Q: What are the starting sequences, and how does the binder sit?

The target is a polyketide cyclase/dehydrase from Hyphomicrobiales: MTIYKSRIIPVSIDRDWREVYDFASIPENFQRWAAGLGRRFEQSGEEWTAEDPDGRLIRIRFSRPNEFGVLDHIVFIEEKETRNAVRVVPNGTGAEVMFTLLKAPEMKDETFAADAAAVGRDLHALKALLER

The binder is a nanobody, numbered sequentially along its chain: QVQLQESGGGLVQAGGSLRLSCAASGTDIEFLNMGWYRQAPGKQREWVAGINTIGITNYADFVKGRFTISRDNAKNTVFLQMNSLKPEDTAVYYCNRYTYYDTTTNGPWGKGTQVTVSS

Co-folded model of the target and the binder:
Amino acid sequence: MTIYKSRIIPVSIDRDWREVYDFASIPENFQRWAAGLGRRFEQSGEEWTAEDPDGRLIRIRFSRPNEFGVLDHIVFIEEKETRNAVRVVPNGTGAEVMFTLLKAPEMKDETFAADAAAVGRDLHALKALLER
Amino acid sequence: QVQLQESGGGLVQAGGSLRLSCAASGTDIEFLNMGWYRQAPGKQREWVAGINTIGITNYADFVKGRFTISRDNAKNTVFLQMNSLKPEDTAVYYCNRYTYYDTTTNGPWGKGTQVTVSS
Repeated sequence: MTIYKSRIIPVSIDRDWREVYDFASIPENFQRWAAGLGRRFEQSGEEWTAEDPDGRLIRIRFSRPNEFGVLDHIVFIEEKETRNAVRVVPNGTGAEVMFTLLKAPEMKDETFAADAAAVGRDLHALKALLER
Repeated sequence: QVQLQESGGGLVQAGGSLRLSCAASGTDIEFLNMGWYRQAPGKQREWVAGINTIGITNYADFVKGRFTISRDNAKNTVFLQMNSLKPEDTAVYYCNRYTYYDTTTNGPWGKGTQVTVSS
């Protein structure tokens, strides 16, 4: 049995949580705040595809829209599958968005820290966009 | 605070057309799903049409292609083009932001705009 090292990366957004969820749950809006998509973010059947900044093909499978604040998605790069757990919950009159980042055993601490920083930057971009 | 001002209603003969406008202030509708609702006397307010943040539209079944919702984010305004109006469309029409999945909203509401369709 293996439990991975984890880190919850949060952001508080001063906007009603259902509005935050409704915006963020639309895949086309993802590219307005998530920097890692690079270019050519396009729908392909039930999935979305993009090229990351290094030119690798990204496939993304998003959760279906739901009333529970679930923004989970699965990212596929070079046959590697990464499941990202993301939630939007009420925080007073606003929202809390939480990304759970898990460290695979083979991942270096430096890579994990860089991933956490990238997630943090993306969440703050979402915050800045929705508080405009 | 969010304020919504509906306009464009009036009295029209069956088969006629009206274009409703909804000016919003206190929020940027660019980031919101926006919708139209209506309420006839003695009935509950019901969802009519919606438009999401990327312009995809949905309509209640009773619309049957007669109404078109649109948005102009630069003017912070939502529109409802109503064609082939029927007496059954008589109601006060309201706009609001809505939750895509169950079309509900928790106010605030504007005063609405009366649409009256005569035989």

A: It has no reliable pose on the target. Every structure and verdict on binding here comes from computation, not measurement.

Q: The first trial makes Y100W and N106Y in CDR3, where neither old residue has dependable contacts. What happens?

A: The pair is predicted to be helpful and becomes the template, the best design so far. Trp100 lies against the target's Asp22, Ile26 and Pro65, its backbone hydrogen-bonding to Asp22, while Tyr106 rests on the target's Arg18 and Glu19. Broad rings may give the loop something to dock with.

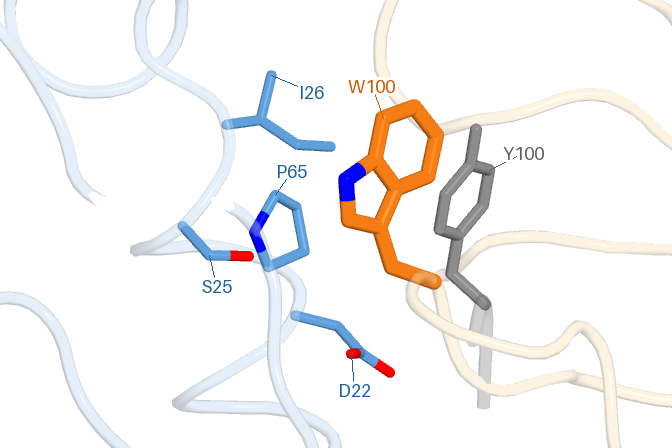
Y100W beside target Asp22, Ile26 and Pro65, with the old side chain gray, the new orange and target residues blue. Only one of the repeated predictions is pictured each time, with dashes for its possible hydrogen bonds; the description keeps to bonds found in a majority of the models.

Q: What about T99R, where threonine grazes the target's Asp22?

A: It is predicted to boost binding greatly, and is kept. Arg99 forms a salt bridge with Asp22 and leans on the target's Arg18, while the binder's Tyr101 gains a hydrogen bond to the backbone of target Asn66. Length and positive charge probably both suit this acidic spot.

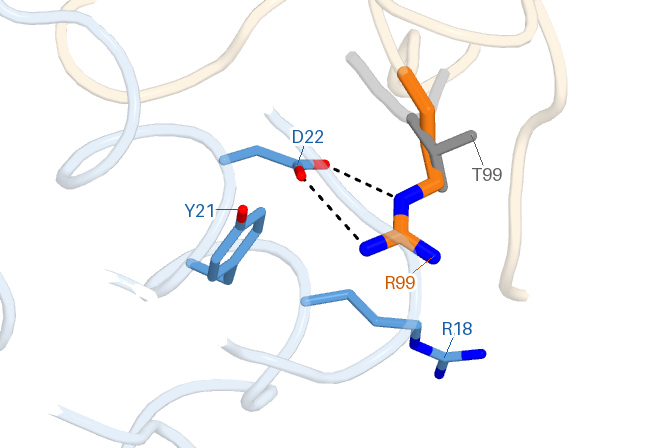
T99R with target Arg18, Tyr21 and Asp22.

Q: Next come T53S, Y98M, T103N and T104S. Thr53 hydrogen-bonds to target Asn29, Tyr98 brushes Asp22, and the others have no lasting contact.

A: The set outperforms in silico and becomes the template. These positions keep much the same contacts, but the binder's Thr27 and Tyr106 gain hydrogen bonds to target Glu19 and Asp22, respectively. No single mutation can take the credit.

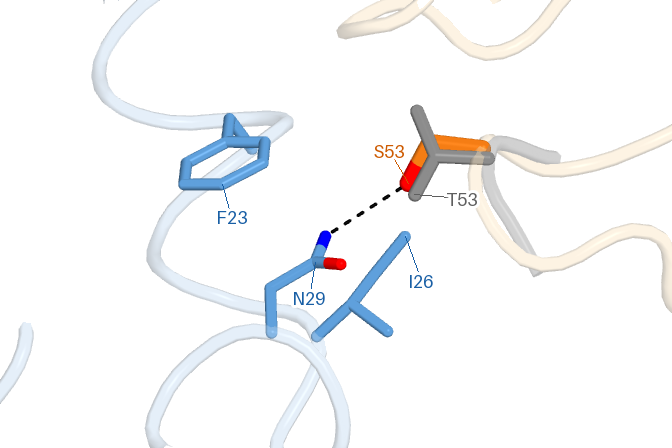
T53S with target Phe23, Ile26 and Asn29.

Q: And F31L with L32T, in CDR1? Phe31 sits against target Phe23, Leu129 and Leu130, and Leu32 against Glu19.

A: They are predicted to diminish binding. Leu31 still reaches that hydrophobic patch, but Thr32 scarcely meets Glu19. Lost hydrogen bonds from the binder's Thr27 to Arg15 and Tyr106 to Asp22 may outweigh a new salt bridge from its Asp28 to target Arg132.

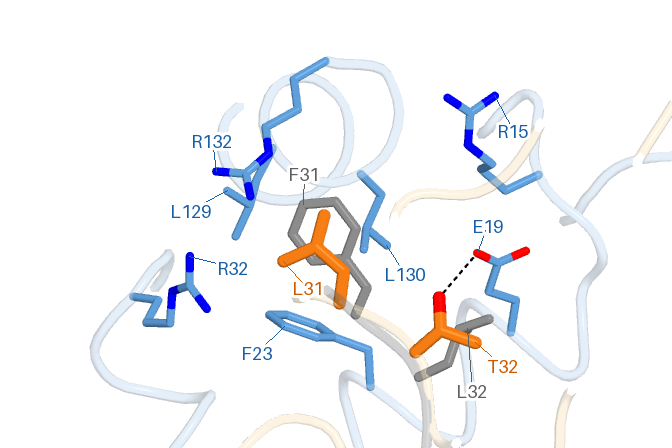
F31L and L32T with target Glu19, Phe23, Leu129 and Leu130.

Q: How do F31I and M98F fare, with Phe31 on that patch and Met98 skimming target Asp22?

A: They underperform badly in silico. Ile31 trades target Leu129 for Arg15, Phe98 adds no contact, and the binder's Thr27 and Tyr106 each lose a hydrogen bond. Either mutation could be shifting the loops.

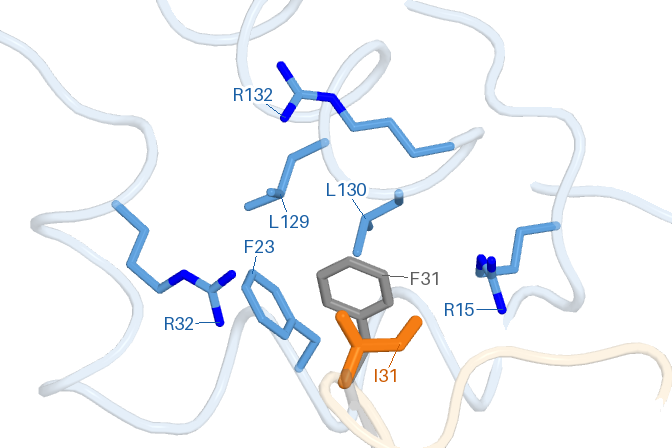
F31I with target Arg15, Phe23, Leu129 and Leu130.

Q: Take Y106W. The tyrosine covers target Arg18 and Glu19 and hydrogen-bonds to Arg18 and Asp22.

A: This mutation is predicted to be harmful. Tryptophan keeps the packing but neither bond, suggesting that a ring alone falls short.

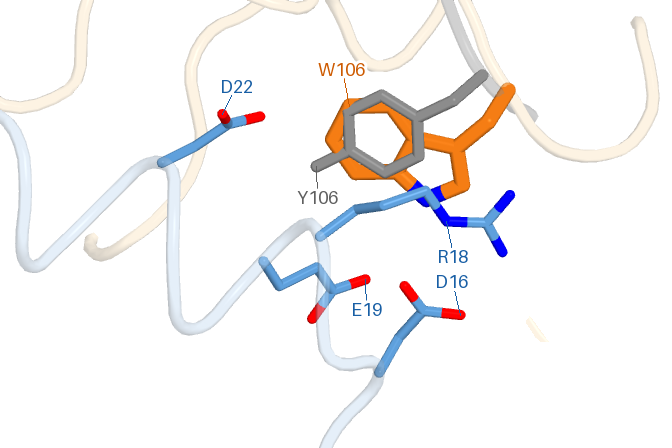
Y106W with target Arg18, Glu19 and Asp22.

Q: What does F31L do alone, where phenylalanine meets target Phe23, Leu129 and Leu130?

A: It underperforms in silico. Leu31 misses Leu129, and the hydrogen bonds from binder Thr27 to Glu19 and Tyr106 to Asp22 disappear. In this template, the smaller side chain may disturb the wider fit.

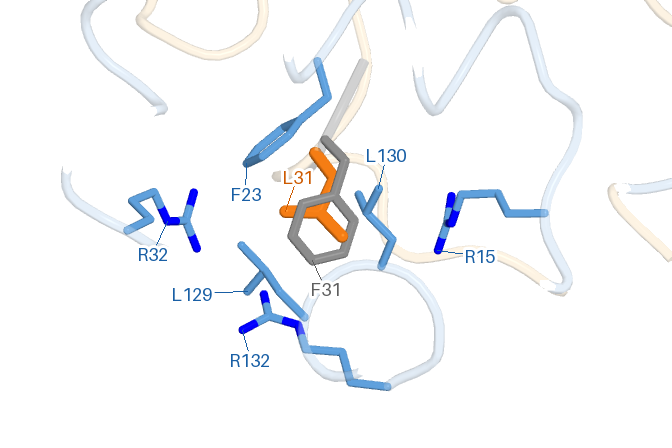
F31L with target Phe23, Leu129 and Leu130.

Q: Suppose F31L and L32T join S53T and I56R. The old residues respectively touch the target's hydrophobic patch, Glu19, Asn29 and, faintly, Glu28.

A: Predicted binding is sharply diminished. Arg56 forms a salt bridge with Glu28, Thr32 hydrogen-bonds to Glu19, and Thr53 adds contact with Phe23. These gains apparently cannot offset losses that include the bonds from binder Thr27 to Arg15 and Tyr106 to Asp22.

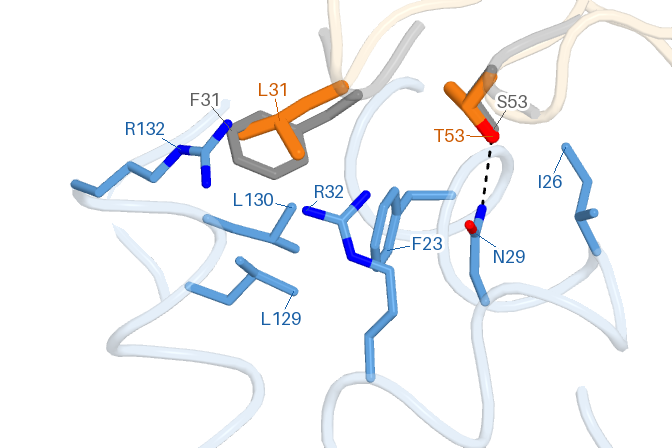
F31L and S53T with target Phe23, Asn29 and Leu130.

Q: What of S53T, I54A, N58K and Y106L? Ser53 bonds to target Asn29, Ile54 lies on Ile26 and Glu28, Asn58 has no regular partner, and Tyr106 holds Arg18, Glu19 and Asp22.

A: The combination is predicted to be harmful. Thr53 keeps its bond and Lys58 finds no partner. Ala54 gives up Ile26, while Leu106 and the binder's Thr27 make no hydrogen bonds to the target; any of these losses could matter.

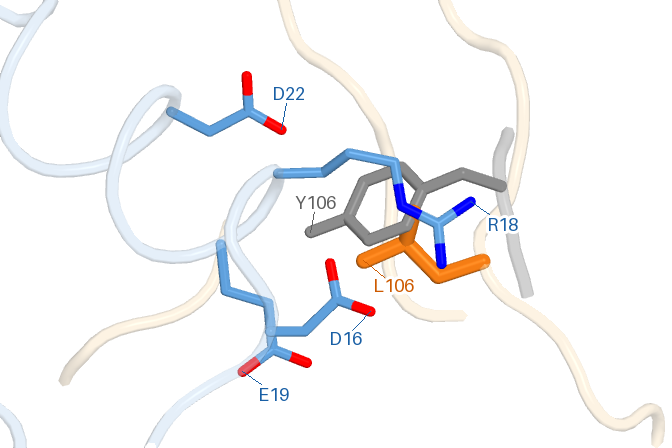
Y106L with target Arg18, Glu19 and Asp22.

Q: R97N replaces an arginine salt-bridged to target Glu19. The result?

A: It is predicted to diminish binding. The short, neutral asparagine hardly reaches Glu19, and the binder's Arg99 also loses its bridge to Asp22. The two arginines may work together on this acidic helix.

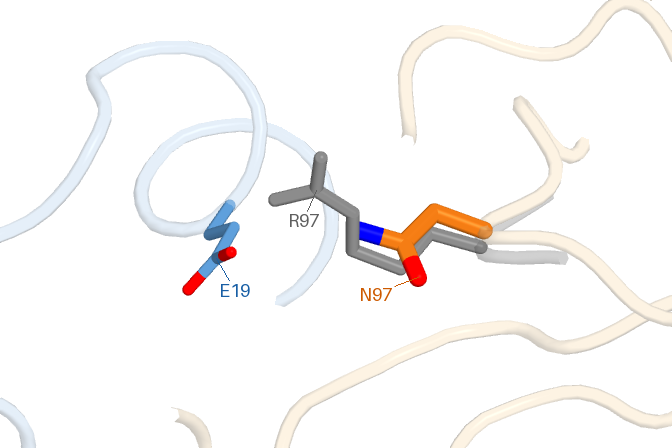
R97N with target Glu19.

Q: And L32T with I54A, where leucine meets target Glu19 and isoleucine meets Ile26 and Glu28?

A: The pair underperforms in silico. Thr32 still touches Glu19, but Ala54 seems too small to reach Ile26, and the binder's Tyr106 loses its bond to Asp22.

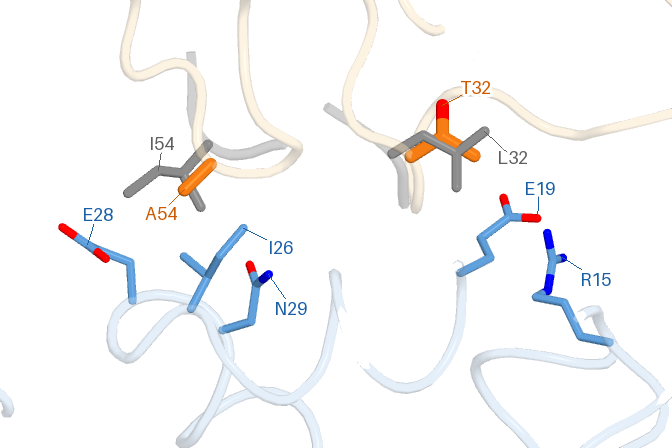
I54A and L32T with target Glu19, Ile26 and Glu28.

Q: Consider D28G and Y106F. The binder's Asp28 grazes target Arg15, and Tyr106 holds Arg18, Glu19 and Asp22.

A: Together they are predicted to be very harmful. Phe106 packs against target Asp16, Arg18 and Glu19 but lacks a hydroxyl for Asp22. Gly28 makes no lasting contact and may loosen CDR1, since neighbouring Thr27 loses both its hydrogen bonds.

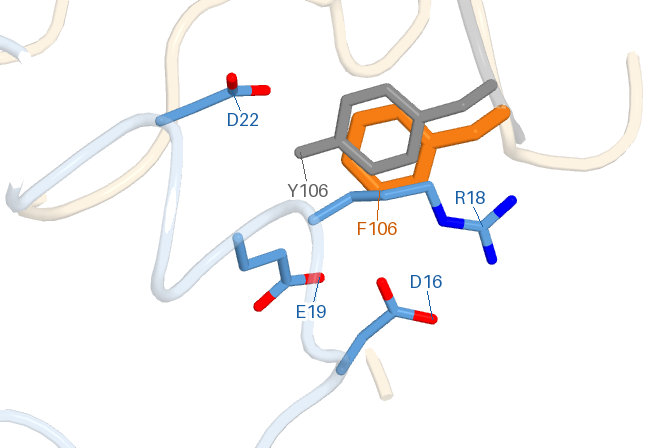
Y106F with target Asp16, Arg18, Glu19 and Asp22.

Q: How about Y106R, replacing that same tyrosine on target Arg18, Glu19 and Asp22?

A: It underperforms by a wide margin in silico. Arg106 bridges to Asp22 but brings positive charge close to Arg18. The binder's Arg99 switches from Asp22 to target Glu67, so the arginines probably compete.

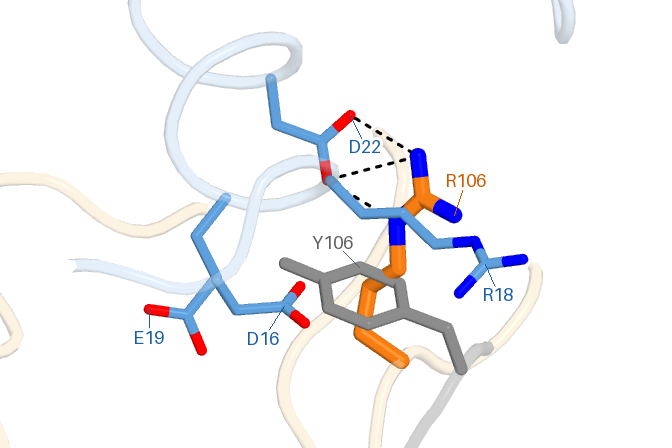
Y106R with target Arg18, Glu19 and Asp22.

Q: T27S changes a threonine hydrogen-bonded to target Arg15 and Glu19. What follows?

A: The mutation is predicted to be harmful. Serine keeps only the Arg15 bond, and the binder's Arg99 loses its bridge to Asp22. Threonine's methyl group may help orient the hydroxyl.

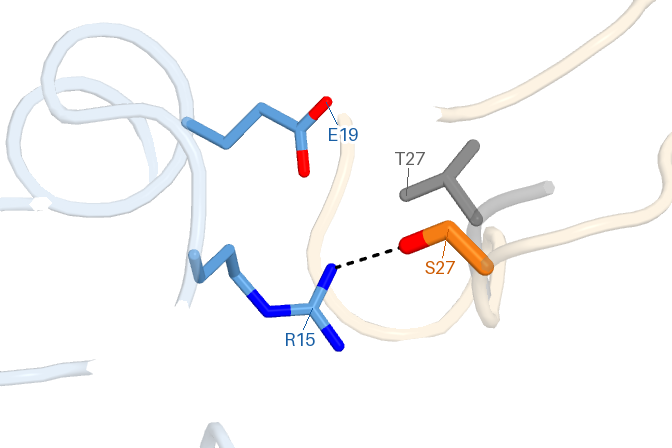
T27S with target Arg15 and Glu19.

Q: What about F31L with T105A? Phe31 sits on target Phe23, Leu129 and Leu130, while Thr105 has no consistent contact.

A: This pair is predicted to boost binding and becomes the template. Leu31 touches Phe23 and Leu130, and Ala105 has no steady partner. The binder's Arg99 gains packing on Arg18 and Trp100 on Asp22, though Thr27 loses both bonds. Since F31L alone underperformed in silico, T105A makes the difference alongside it, perhaps through loop shape; its contacts offer no explanation.

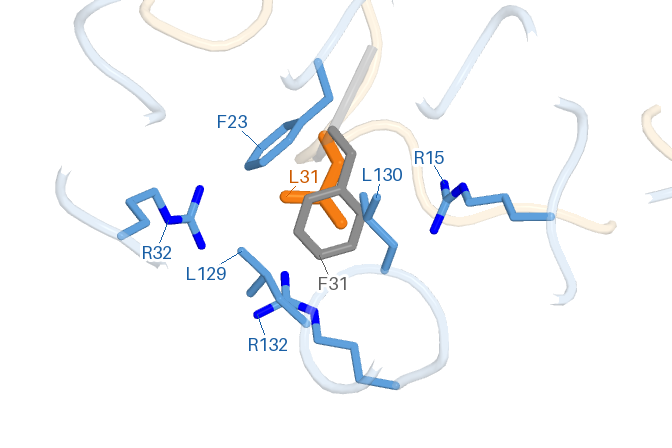
F31L with target Phe23, Leu129 and Leu130.

Q: Next are D28I and M98F. The binder's Asp28 brushes target Arg15 and Arg132, and Met98 brushes Asp22.

A: They are predicted to diminish binding severely. Ile28 settles against Arg132 and Phe98 remains marginal, but the binder's Arg99 loses its hold on Asp22. A ring at 98 might distort CDR3, though that mutation is never tested alone.

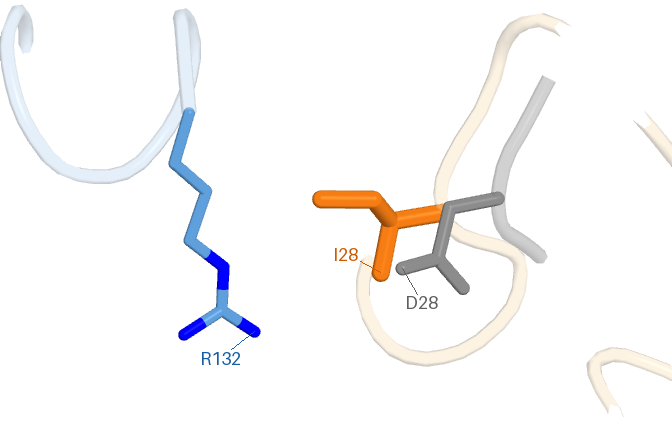
D28I with target Arg132.

Q: And E30R, L31G, I54L and Y106L? Glu30 bridges to target Arg32 and Arg132, Leu31 meets Phe23 and Leu130, Ile54 meets Ile26 and Glu28, and Tyr106 bonds to Arg18, Glu19 and Asp22.

A: The variant underperforms heavily in silico, leaving no trustworthy pose from which to read contacts. Reversing a charge beside two target arginines and removing a hydrophobic side chain are plausible causes, among others.

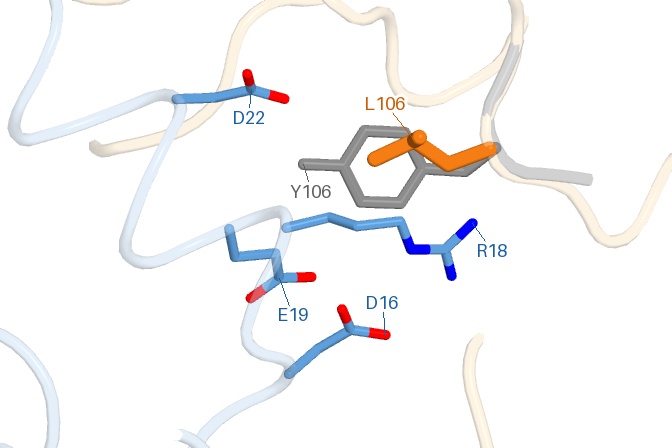
Y106L, with the variant overlaid on the earlier design's pose, beside target Arg18, Glu19 and Asp22.

Q: What does R99N do? The arginine lies on target Arg18 and forms a salt bridge with Asp22.

A: It is predicted to be highly harmful. Asn99 only skims Asp22, and the binder's Trp100 loses its packing on Asp22, Ile26 and Pro65. Arg99 seems to anchor its neighbour too.

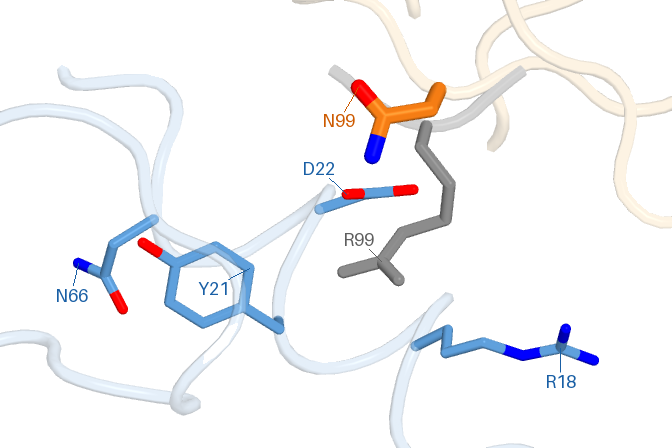
R99N with target Arg18, Tyr21, Asp22 and Asn66.

Q: Which design comes out best?

A: The template carrying F31L, T53S, Y98M, T99R, Y100W, T103N, T104S, T105A and N106Y. It far outperforms the start in silico and has a confidently modelled interface.

Its sequence is: QVQLQESGGGLVQAGGSLRLSCAASGTDIELLNMGWYRQAPGKQREWVAGINSIGITNYADFVKGRFTISRDNAKNTVFLQMNSLKPEDTAVYYCNRMRWYDNSAYGPWGKGTQVTVSS

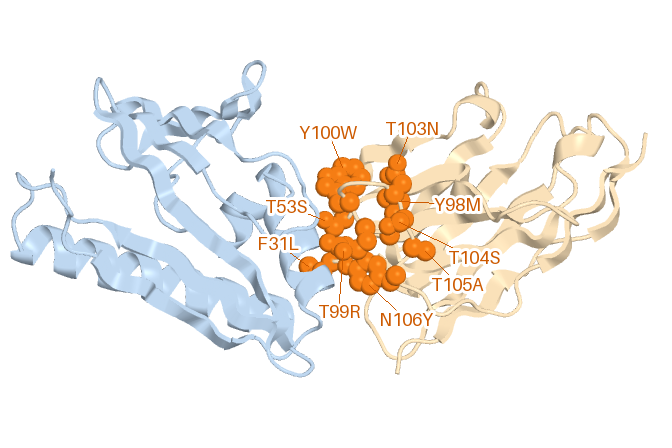
The final complex, target pale blue and binder pale orange, with side chains that differ from the start as orange spheres.

Q: What does this target want from a binder?

A: The predictions favor long, positive side chains facing its acidic helix: Arg97 for target Glu19 and, especially, Arg99 for Asp22. They also favor Tyr106, whose ring covers target Arg18 and Glu19 while its hydroxyl reaches Asp22. Alongside, the binder's aromatic Trp100 and Tyr101 cover target Ile26 and the loop from Pro65 to Glu67.

Supporting contacts, less separately tested, come from hydrophobic binder residues at 31 for target Phe23 and Leu130 and at 54 for Ile26, a small hydroxyl at 53 for Asn29, and an acid at 30 for Arg32 and Arg132. Leu31 is favored only when accompanied by Ala105.

The predictions argue against shortening either anchoring arginine, replacing Tyr106 (particularly with another positive charge) or trimming Thr27 to serine, and they cast suspicion on phenylalanine at 98. A new salt bridge appears to be worth little when established contacts give way for it.